User: The target is an SseB protein N-terminal domain-containing protein from Streptomyces, possibly just one domain of it.

Target sequence: MGLTEQIASYREGRGDPARLVGEFRRTTLLVPLTNTDVDVDAERPFVAAGGLMSAVSGGIRWLYAFTDEEALARFACARGEDGREWPYLAMLGARLLDAVVPMSDRPAGVAVNVADGDGSMLFPPVAGIVPDAFAVDVDPGADGGHGAVA

Starting minibinder, 74 residues: QSRKELFEKLKKMFDLLYEMYLAAEAGRESPSENTGGLSSEEKEEHRDLSQFSAEAAKWNYQFFQNYVMARRNQ

Predicted starting complex, target first:
């Protein structure tokens, strides 16, 4: 019924990828903020829009999102920060994909429940997930490669 | 970085997830430990992936193949 159940169904071979993306878009997710001085190992743990926690890997920004506070707490524990509550925003997955991703300084996807083992899911910045203008698998528009042609 | 280079890096990340699954299915420890030939950036990507279980790696890879690669070829 919800996103966690759709992930489990997909894992068991009964899921549909498009339905999984659709369920993500309809799910309210907890998106952790970096409104404290973030003690991260990455050189610059930049936030895509207004202080949201993310990590950059391979030139792609991965926004963290969690289905509930327990999932967020497991993430904090896995990072060795379980004595601290993480501030977060609640927002629809669709808002993450359609509004927040476009504000990123680089292509961005969403990493859901990353500390939950087989309950985790990556939503990469590709066509059908993020807007085409921000998808890494969509060629720039037809005029993108010829700007200064005589 | 060009979109083509970024997409290839995204594919590599999912390929590494699949290799983690194959190693776990064979009963080996993580295949990512000192595989050799990995750049600092590739090691950083590998470290970020260390939180996934082998089963999560498998179906995340399958999602990428079924949703991303299949749609791209249409």
């Amino acid at each position: 019924m919800g996103l966690t159940e759709q992930i489990a169904s997909y894992r068991e071979g009964r899921g549909d990828p498009a339905r999984l993306v659709g369920e993500f878009r309809r799910t309210t997710l907890l998106v952790p903020l970096t409104n404290t001085d973030v003690d991260v190992d990455a050189e610059r743990p930049f936030v895509a829009a207004g202080g949201l926690m993310s990590a950059v890997s391979g030139g792609i920004r991965w926004l963290y999102a969690f289905t509930d506070e327990e999932a967020l707490a497991r993430f904090a524990c896995a990072r060795g920060e379980d004595g601290r509550e993480w501030p977060y925003l609640a927002m629809l997955g669709a808002r993450l994909l359609d509004a927040v991703v476009p504000m990123s300084d680089r292509p961005a996807g969403v990493a859901v429940n990353v500390a939950d083992g087989d309950g985790s899911m990556l939503f990469p910045p590709v066509a059908g997930i993020v807007p085409d203008a921000f998808a890494v698998d969509v060629d720039p528009g037809a005029d993108g490669g010829h700007g200064a042609v005589a | 970085q060009s979109r083509k280079e970024l997409f290839e890096k995204l594919k590599k990340m999912f390929d590494l997830l699949y290799e983690m699954y194959l190693a776990a299915e064979a009963g080996r420890e993580s295949p990512s430990e000192n595989t050799g030939g990995l750049s600092s950036e590739e090691k950083e990507e590998h470290r970020d992936l260390s939180q996934f279980s082998a089963e999560a790696a498998k179906w995340n890879y399958q999602f990428f193949q079924n949703y991303v690669m299949a749609r791209r070829n249409q």

Where does the binder sit?

Reply: Its helix 1 lies against target I60, W62 and P124 and the loop around V136. Helix 2 runs past target S57, and helix 3 covers a largely nonpolar patch including target Y10, V21, M121 and I129. All structures and outcomes here are computed predictions, untested by experiment.

User: What does L17→F do in binder helix 1?

Reply: Predicted affinity is about the same. Leucine only grazes target L122, and phenylalanine rests against it more fully, with no evident benefit. The starting design remains the current lead.

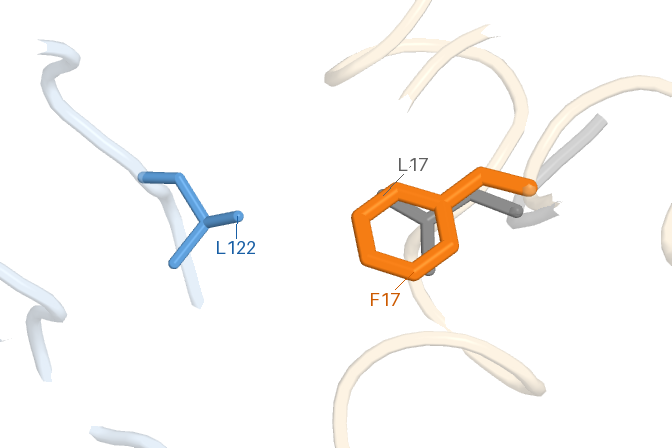
L17→F is shown beside target L122, with the old side chain gray, the new one orange and the target blue. In every panel, a dashed line is a polar contact in that particular model; only those that persist from model to model count as bonds in the text.

User: And R3→Y, in the same helix?

Reply: This design is predicted to bind more weakly and is set aside. Binder R3 hydrogen-bonds to the backbone of target A133, A135 and V138 and touches P140. The tyrosine design has no reliable pose, but a rigid ring probably cannot reproduce those bonds.

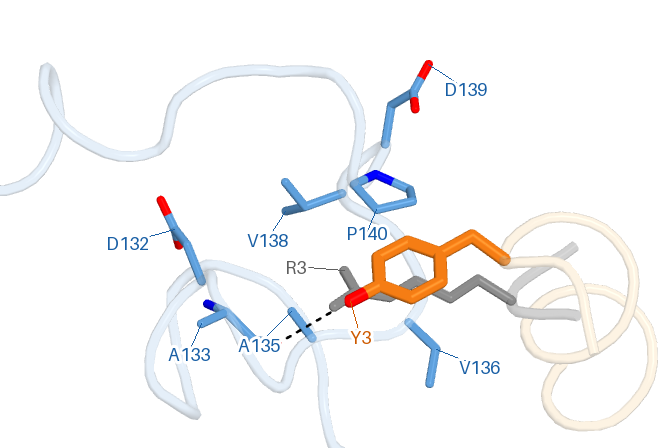
R3→Y is shown with target A133, A135, V138 and P140.

User: How does F7→Y fare?

Reply: Predicted affinity is lower, so F7 stays. This helix 1 ring lies against target V136 and D137. An added hydroxyl may be hard to accommodate there, though the variant's placement is too uncertain to tell.

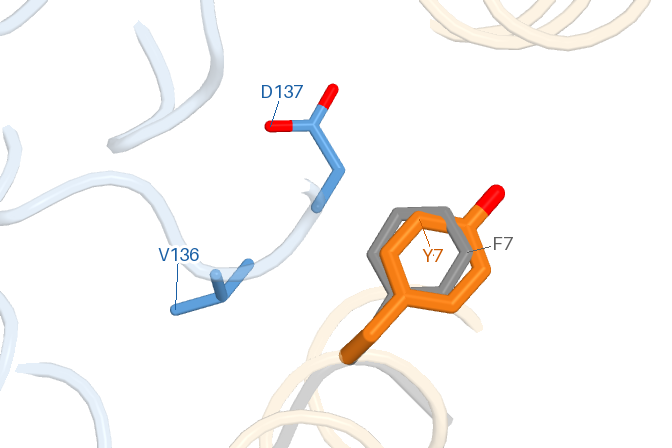
F7→Y is shown with target V136 and D137.

User: What about R3→K?

Reply: Predicted binding is essentially unchanged, and R3 stays. Lysine keeps the backbone bonds to target A133, A135 and V138 but loses P140, while binder Y67 no longer rests on target G128. Together with the tyrosine result, this suggests that the loop suits a flexible, positively charged hydrogen-bond donor.

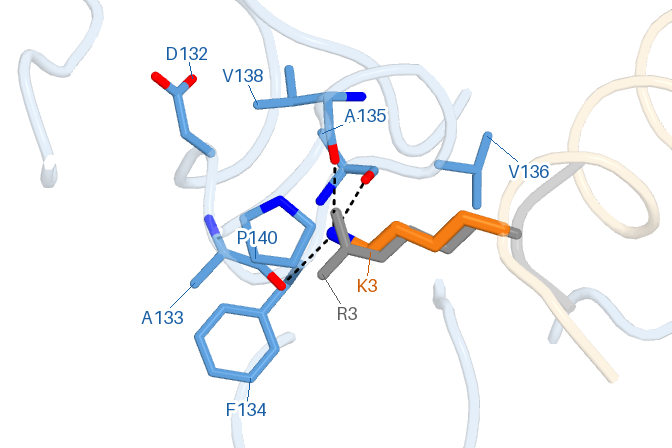
R3→K is shown with target A133, A135, V138 and P140.

User: What happens with F14→V/F63→Y/Y67→Q?

Reply: The design is predicted to bind more weakly and is dropped. In the current lead, F14 of helix 1 meets target L122 and P124, while F63 and Y67 of helix 3 share target P17, V21 and I129. Removing two rings and making another more polar plausibly weakens that packing. The new pose is uncertain, however, and no single substitution can be blamed.

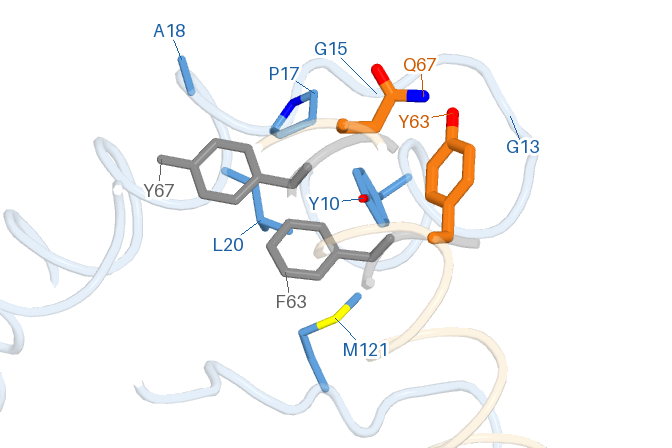
F63→Y/Y67→Q is shown with target Y10, P17, A18, L20 and M121.

User: And E45→V, in helix 2?

Reply: Predicted affinity is higher, and this becomes the current lead. Glutamate touches target S57 and hydrogen-bonds to the G58 backbone, whereas valine lies along target A55, V56 and S57. Binder D48 also gains contact with target Y64 and V114, and binder Q51 with target A115. A compact, uncharged side chain may let the helix settle better against this strand.

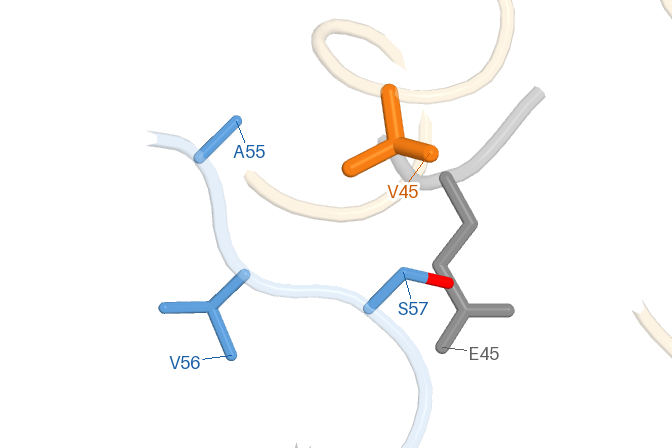
E45→V is shown with target A55, V56 and S57, the old binder overlaid on the new pose.

User: What does L6→Q do?

Reply: It makes little difference to predicted affinity and is not kept. In helix 1, leucine touches target G59, P107 and V136, and glutamine retains P107 and V136. Binder D48 also loses its packing against target Y64. Position 6 seems to tolerate a polar side chain.

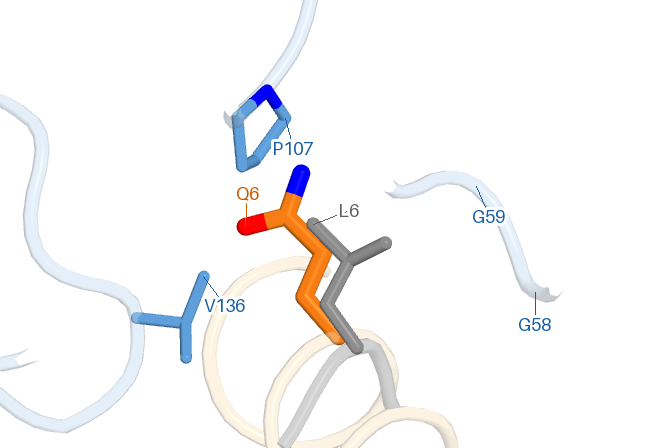
L6→Q is shown with target G58, G59, P107 and V136.

User: How about W59→A, in helix 3?

Reply: This design is predicted to bind more tightly and takes over as the current lead. Tryptophan touches target I7, Y10, R11, S120 and M121 and hydrogen-bonds to the D118 backbone, while alanine touches only R11. The contacts do not explain the gain. Perhaps the bulky ring fits only with strain, so that its many contacts overstate its value.

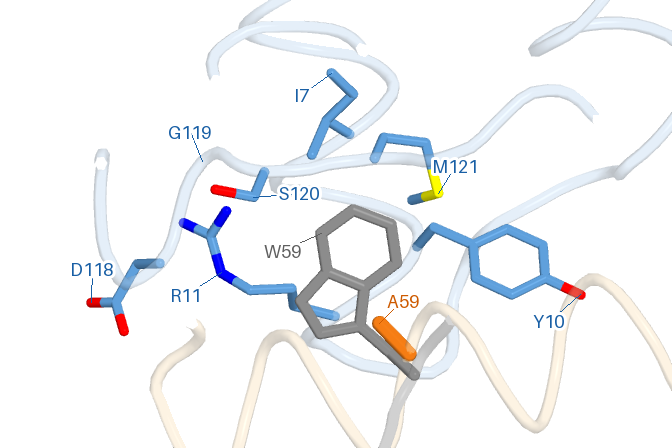
W59→A is shown with target I7, Y10, R11, D118, S120 and M121.

User: And F14→Y?

Reply: Predicted affinity holds level, and F14 stays. Tyrosine keeps target P124 but gives up L122, which binder M13 now touches, and binder R3 adds packing against target A135. Either aromatic ring appears acceptable.

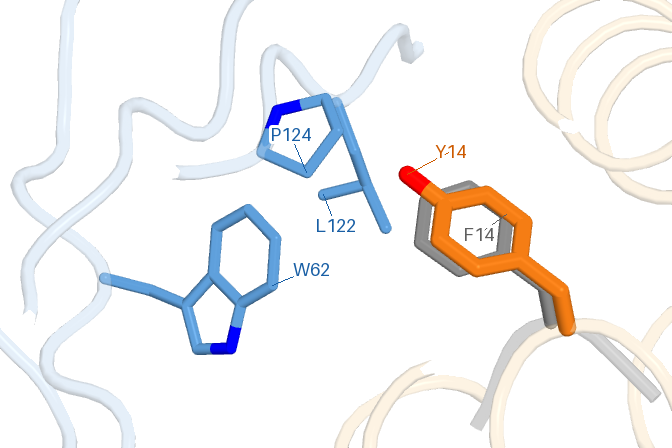
F14→Y is shown with target W62, L122 and P124.

User: What about L6→M?

Reply: The design is predicted to bind about as tightly as the current lead, which keeps L6. Methionine retains target G59 and loses P107 and V136. Since glutamine is also tolerated, no particular contact here seems essential.

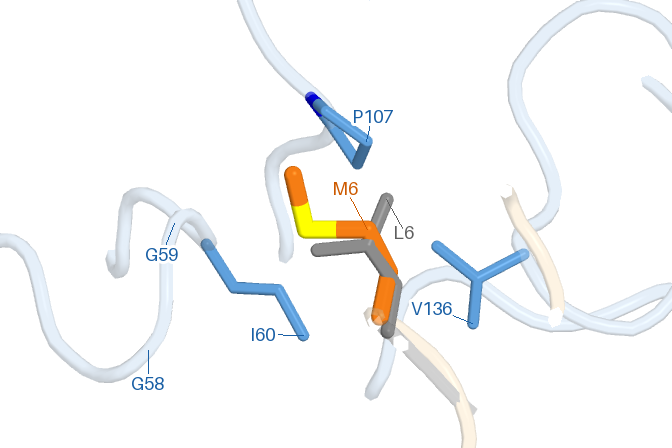
L6→M is shown with target G59, P107 and V136.

User: How does E41→N do, in helix 2?

Reply: Predicted affinity is similar, so E41 stays. Glutamate touches target V56, while asparagine has no lasting target contact, suggesting that this interaction contributes little.

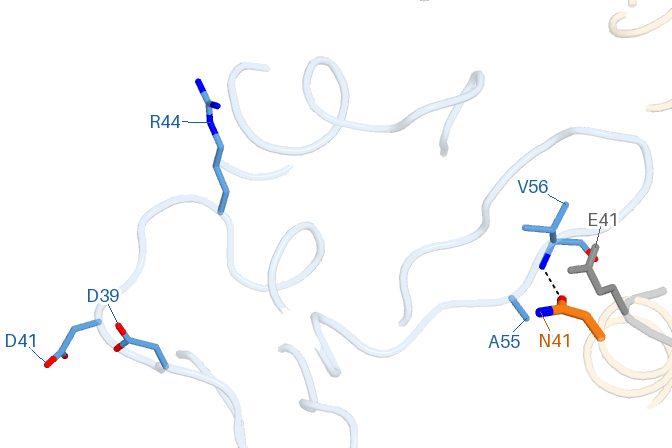
E41→N is shown with target D39, D41, R44, A55 and V56.

User: And D48→F, in the same helix?

Reply: Predicted affinity is much higher, making this the current lead. Aspartate hydrogen-bonds to target Y64, touches V114 and forms a salt bridge with R79. Phenylalanine instead nestles against target A55, S57, W62 and L122. Covering this largely nonpolar surface with a ring probably outweighs the polar bonds, which come at the cost of stripping water from a charge.

Other contacts shift too. Binder M13 gains target S57, binder E55 gains target D118, and binder Q51 moves from target A115 to V114. Binder V45 loses target A55 and S57.

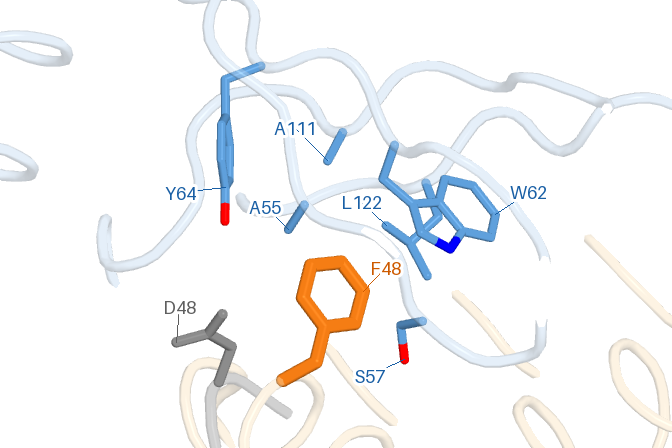
D48→F is shown with target A55, S57, W62, Y64 and L122, the old binder overlaid on the new pose.

User: What does Q62→L do in helix 3?

Reply: Predicted binding hardly moves, and Q62 stays. Both residues hydrogen-bond to target Y10 through their own backbone, which needs no particular side chain. Leucine also leans on that tyrosine, without apparent gain.

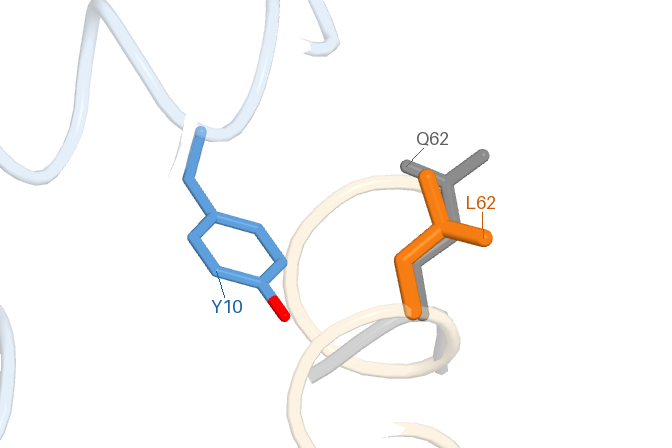
Q62→L is shown with target Y10.

User: And G36→E?

Reply: There is no appreciable change in predicted affinity, so the current lead stands. This position is in the loop between binder helices 1 and 2, and neither residue holds a contact with the target.

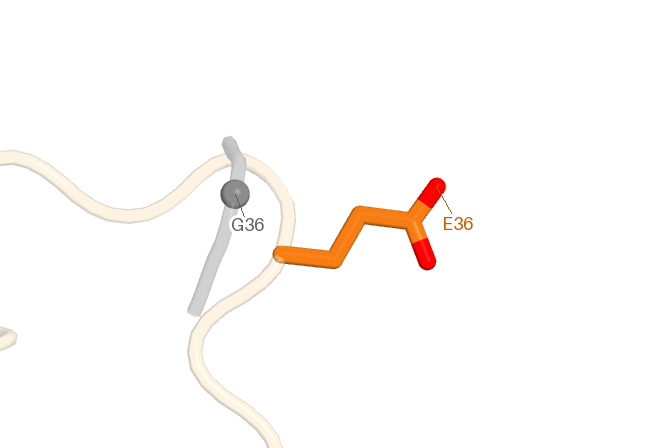
G36→E is shown with no target residue near enough to draw.

User: What about S40→E?

Reply: Predicted affinity is again about the same, leaving the current lead in place. Neither residue engages the target consistently from this spot in helix 2. The backbone bond from binder Q62 to target Y10 disappears at no evident cost.

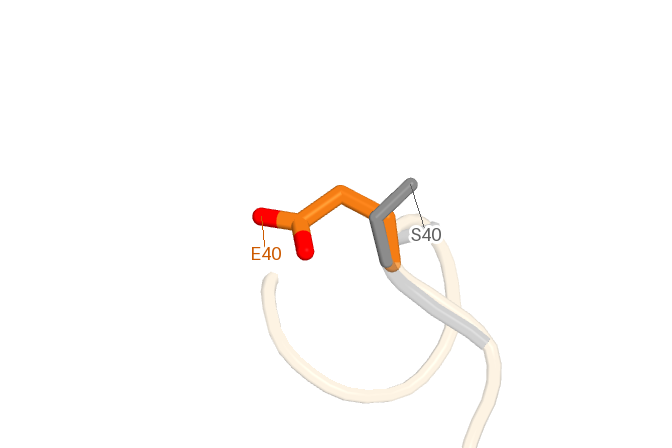
S40→E is shown with no target residue in drawing range.

User: How does E44→V/F52→L/S53→N fare?

Reply: It is predicted to bind far more weakly and is discarded. Position 44, in helix 2, only brushes the target with either residue. In the following loop, binder F52 lies against target S120 and L122, whereas leucine scarcely reaches S120. Binder S53 hydrogen-bonds to target D118, while asparagine bonds to that residue's backbone and touches G117 as well.

Elsewhere, binder R3 and E55 lose target V136 and D118 respectively, and binder V45 and F48 gain target S57 and Y64. Losing the F52 ring is a plausible cause, but no design isolates it.

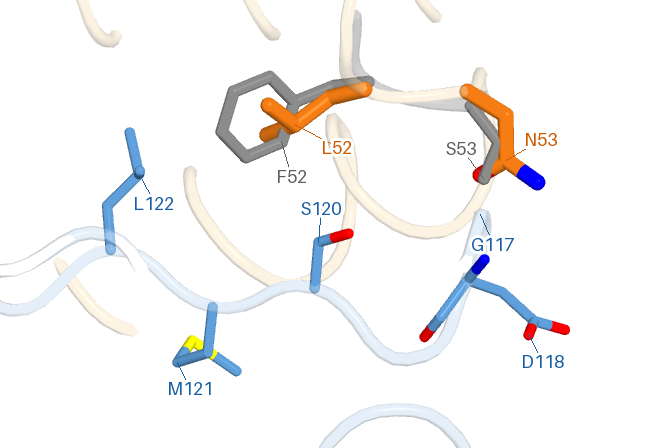
F52→L/S53→N is shown with target G117, D118, S120 and L122.

User: And F63→W?

Reply: Predicted affinity is comparable, and F63 stays. Both rings contact target Y10, P17, L20, V21, M121, F123 and I129, and tryptophan adds P124 and a hydrogen bond to the L122 backbone. Binder A59 now touches target Y10, but binder Q62 and N66 lose their bonds to it, so gains and losses may cancel.

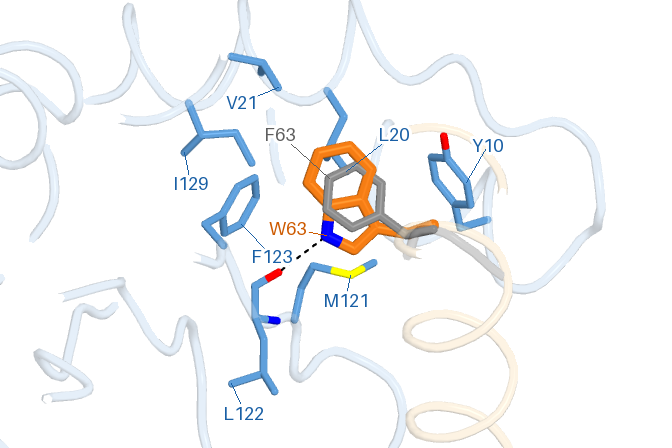
F63→W is shown with target Y10, L20, V21, M121, L122, F123 and I129.

User: What does M13→Q do in helix 1?

Reply: The design is predicted to bind about equally well, so M13 stays. Methionine rests against target S57 and W62, while glutamine hydrogen-bonds to both. Other packing shifts, with binder L10 trading target I60 for P125, for example. The new bonds may only repay the cost of taking an amide out of water.

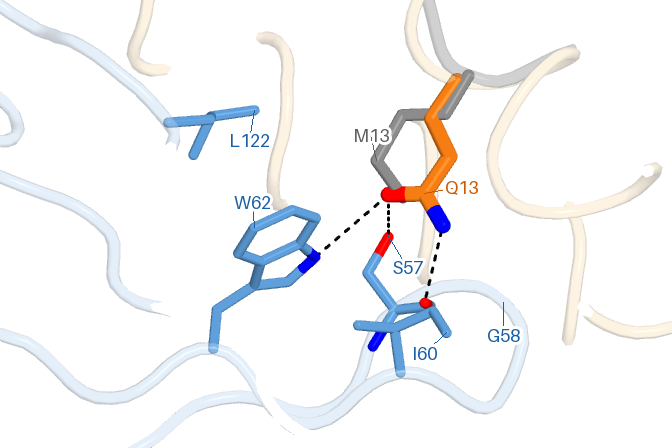
M13→Q is shown with target S57, I60 and W62.

User: What about S32→L/G36→E/S40→E?

Reply: Predicted affinity is higher, and the current lead takes all three substitutions. Positions 32 and 36 in the binder loop and 40 in helix 2 make no persistent target contact before or after, so contacts do not explain the result. Each glutamate is neutral alone, which points to L32 or the combination, but S32→L is never tried by itself.

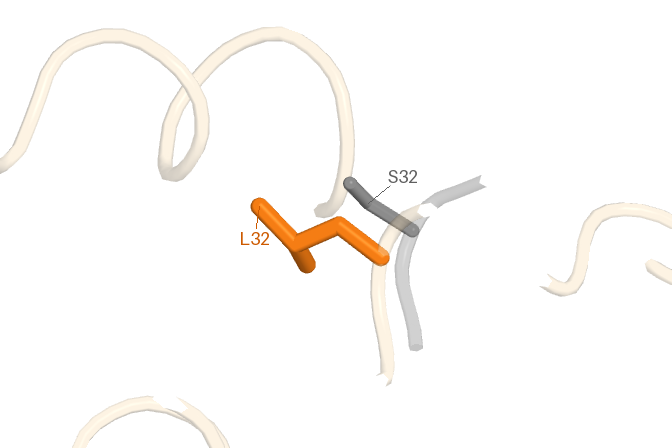
S32→L is shown with no target residue close enough to draw.

User: Which design is best overall?

Reply: The one carrying S32→L/G36→E/S40→E/E45→V/D48→F/W59→A. It is predicted to bind far more tightly than the start, and its interface is modelled with confidence.

Final sequence: QSRKELFEKLKKMFDLLYEMYLAAEAGRESPLENTEGLSEEEKEVHRFLSQFSAEAAKANYQFFQNYVMARRNQ

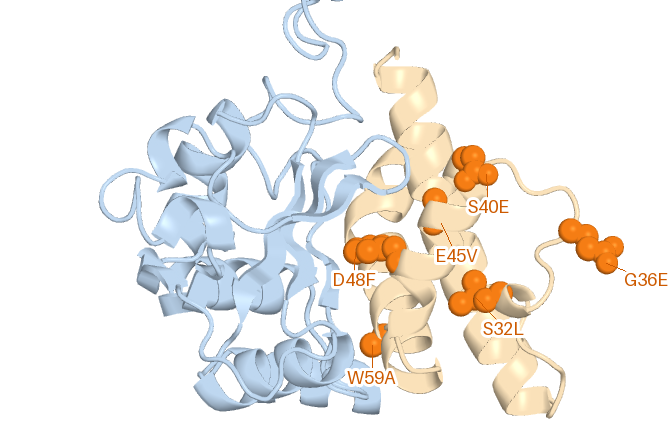
The whole final complex is shown with the target pale blue, the binder pale orange and side chains that differ from the start as orange spheres.

User: What does this target want from a binder?

Reply: The predictions favor nonpolar cover over target W62, L122 and P124. Binder F48 brings the largest gain, with L10, M13, F14 and F52 covering the same region. On helix 3, binder F63 and Y67 occupy the patch around target V21 and I129, and tryptophan also serves at 63. Small nonpolar side chains are favored over the originals at two binder positions, valine at 45 and alanine at 59, although V45 loses contacts once F48 is present.

For polar anchoring, the predictions favor arginine or lysine at binder position 3, facing the backbone of target A133, A135 and V138. The best design also keeps hydrogen bonds from binder S53, N60, N66 and R72, whose individual value is untested. Binder positions 6, 13, 17, 41 and 62 tolerate the substitutions tried, and L32, E36 and E40 are favored as a set.

The predictions argue against tyrosine at binder position 3 or 7, and against both combinations that remove aromatic rings from the interface. They also caution against chasing contacts for their own sake, since extra ones often leave predicted affinity unchanged.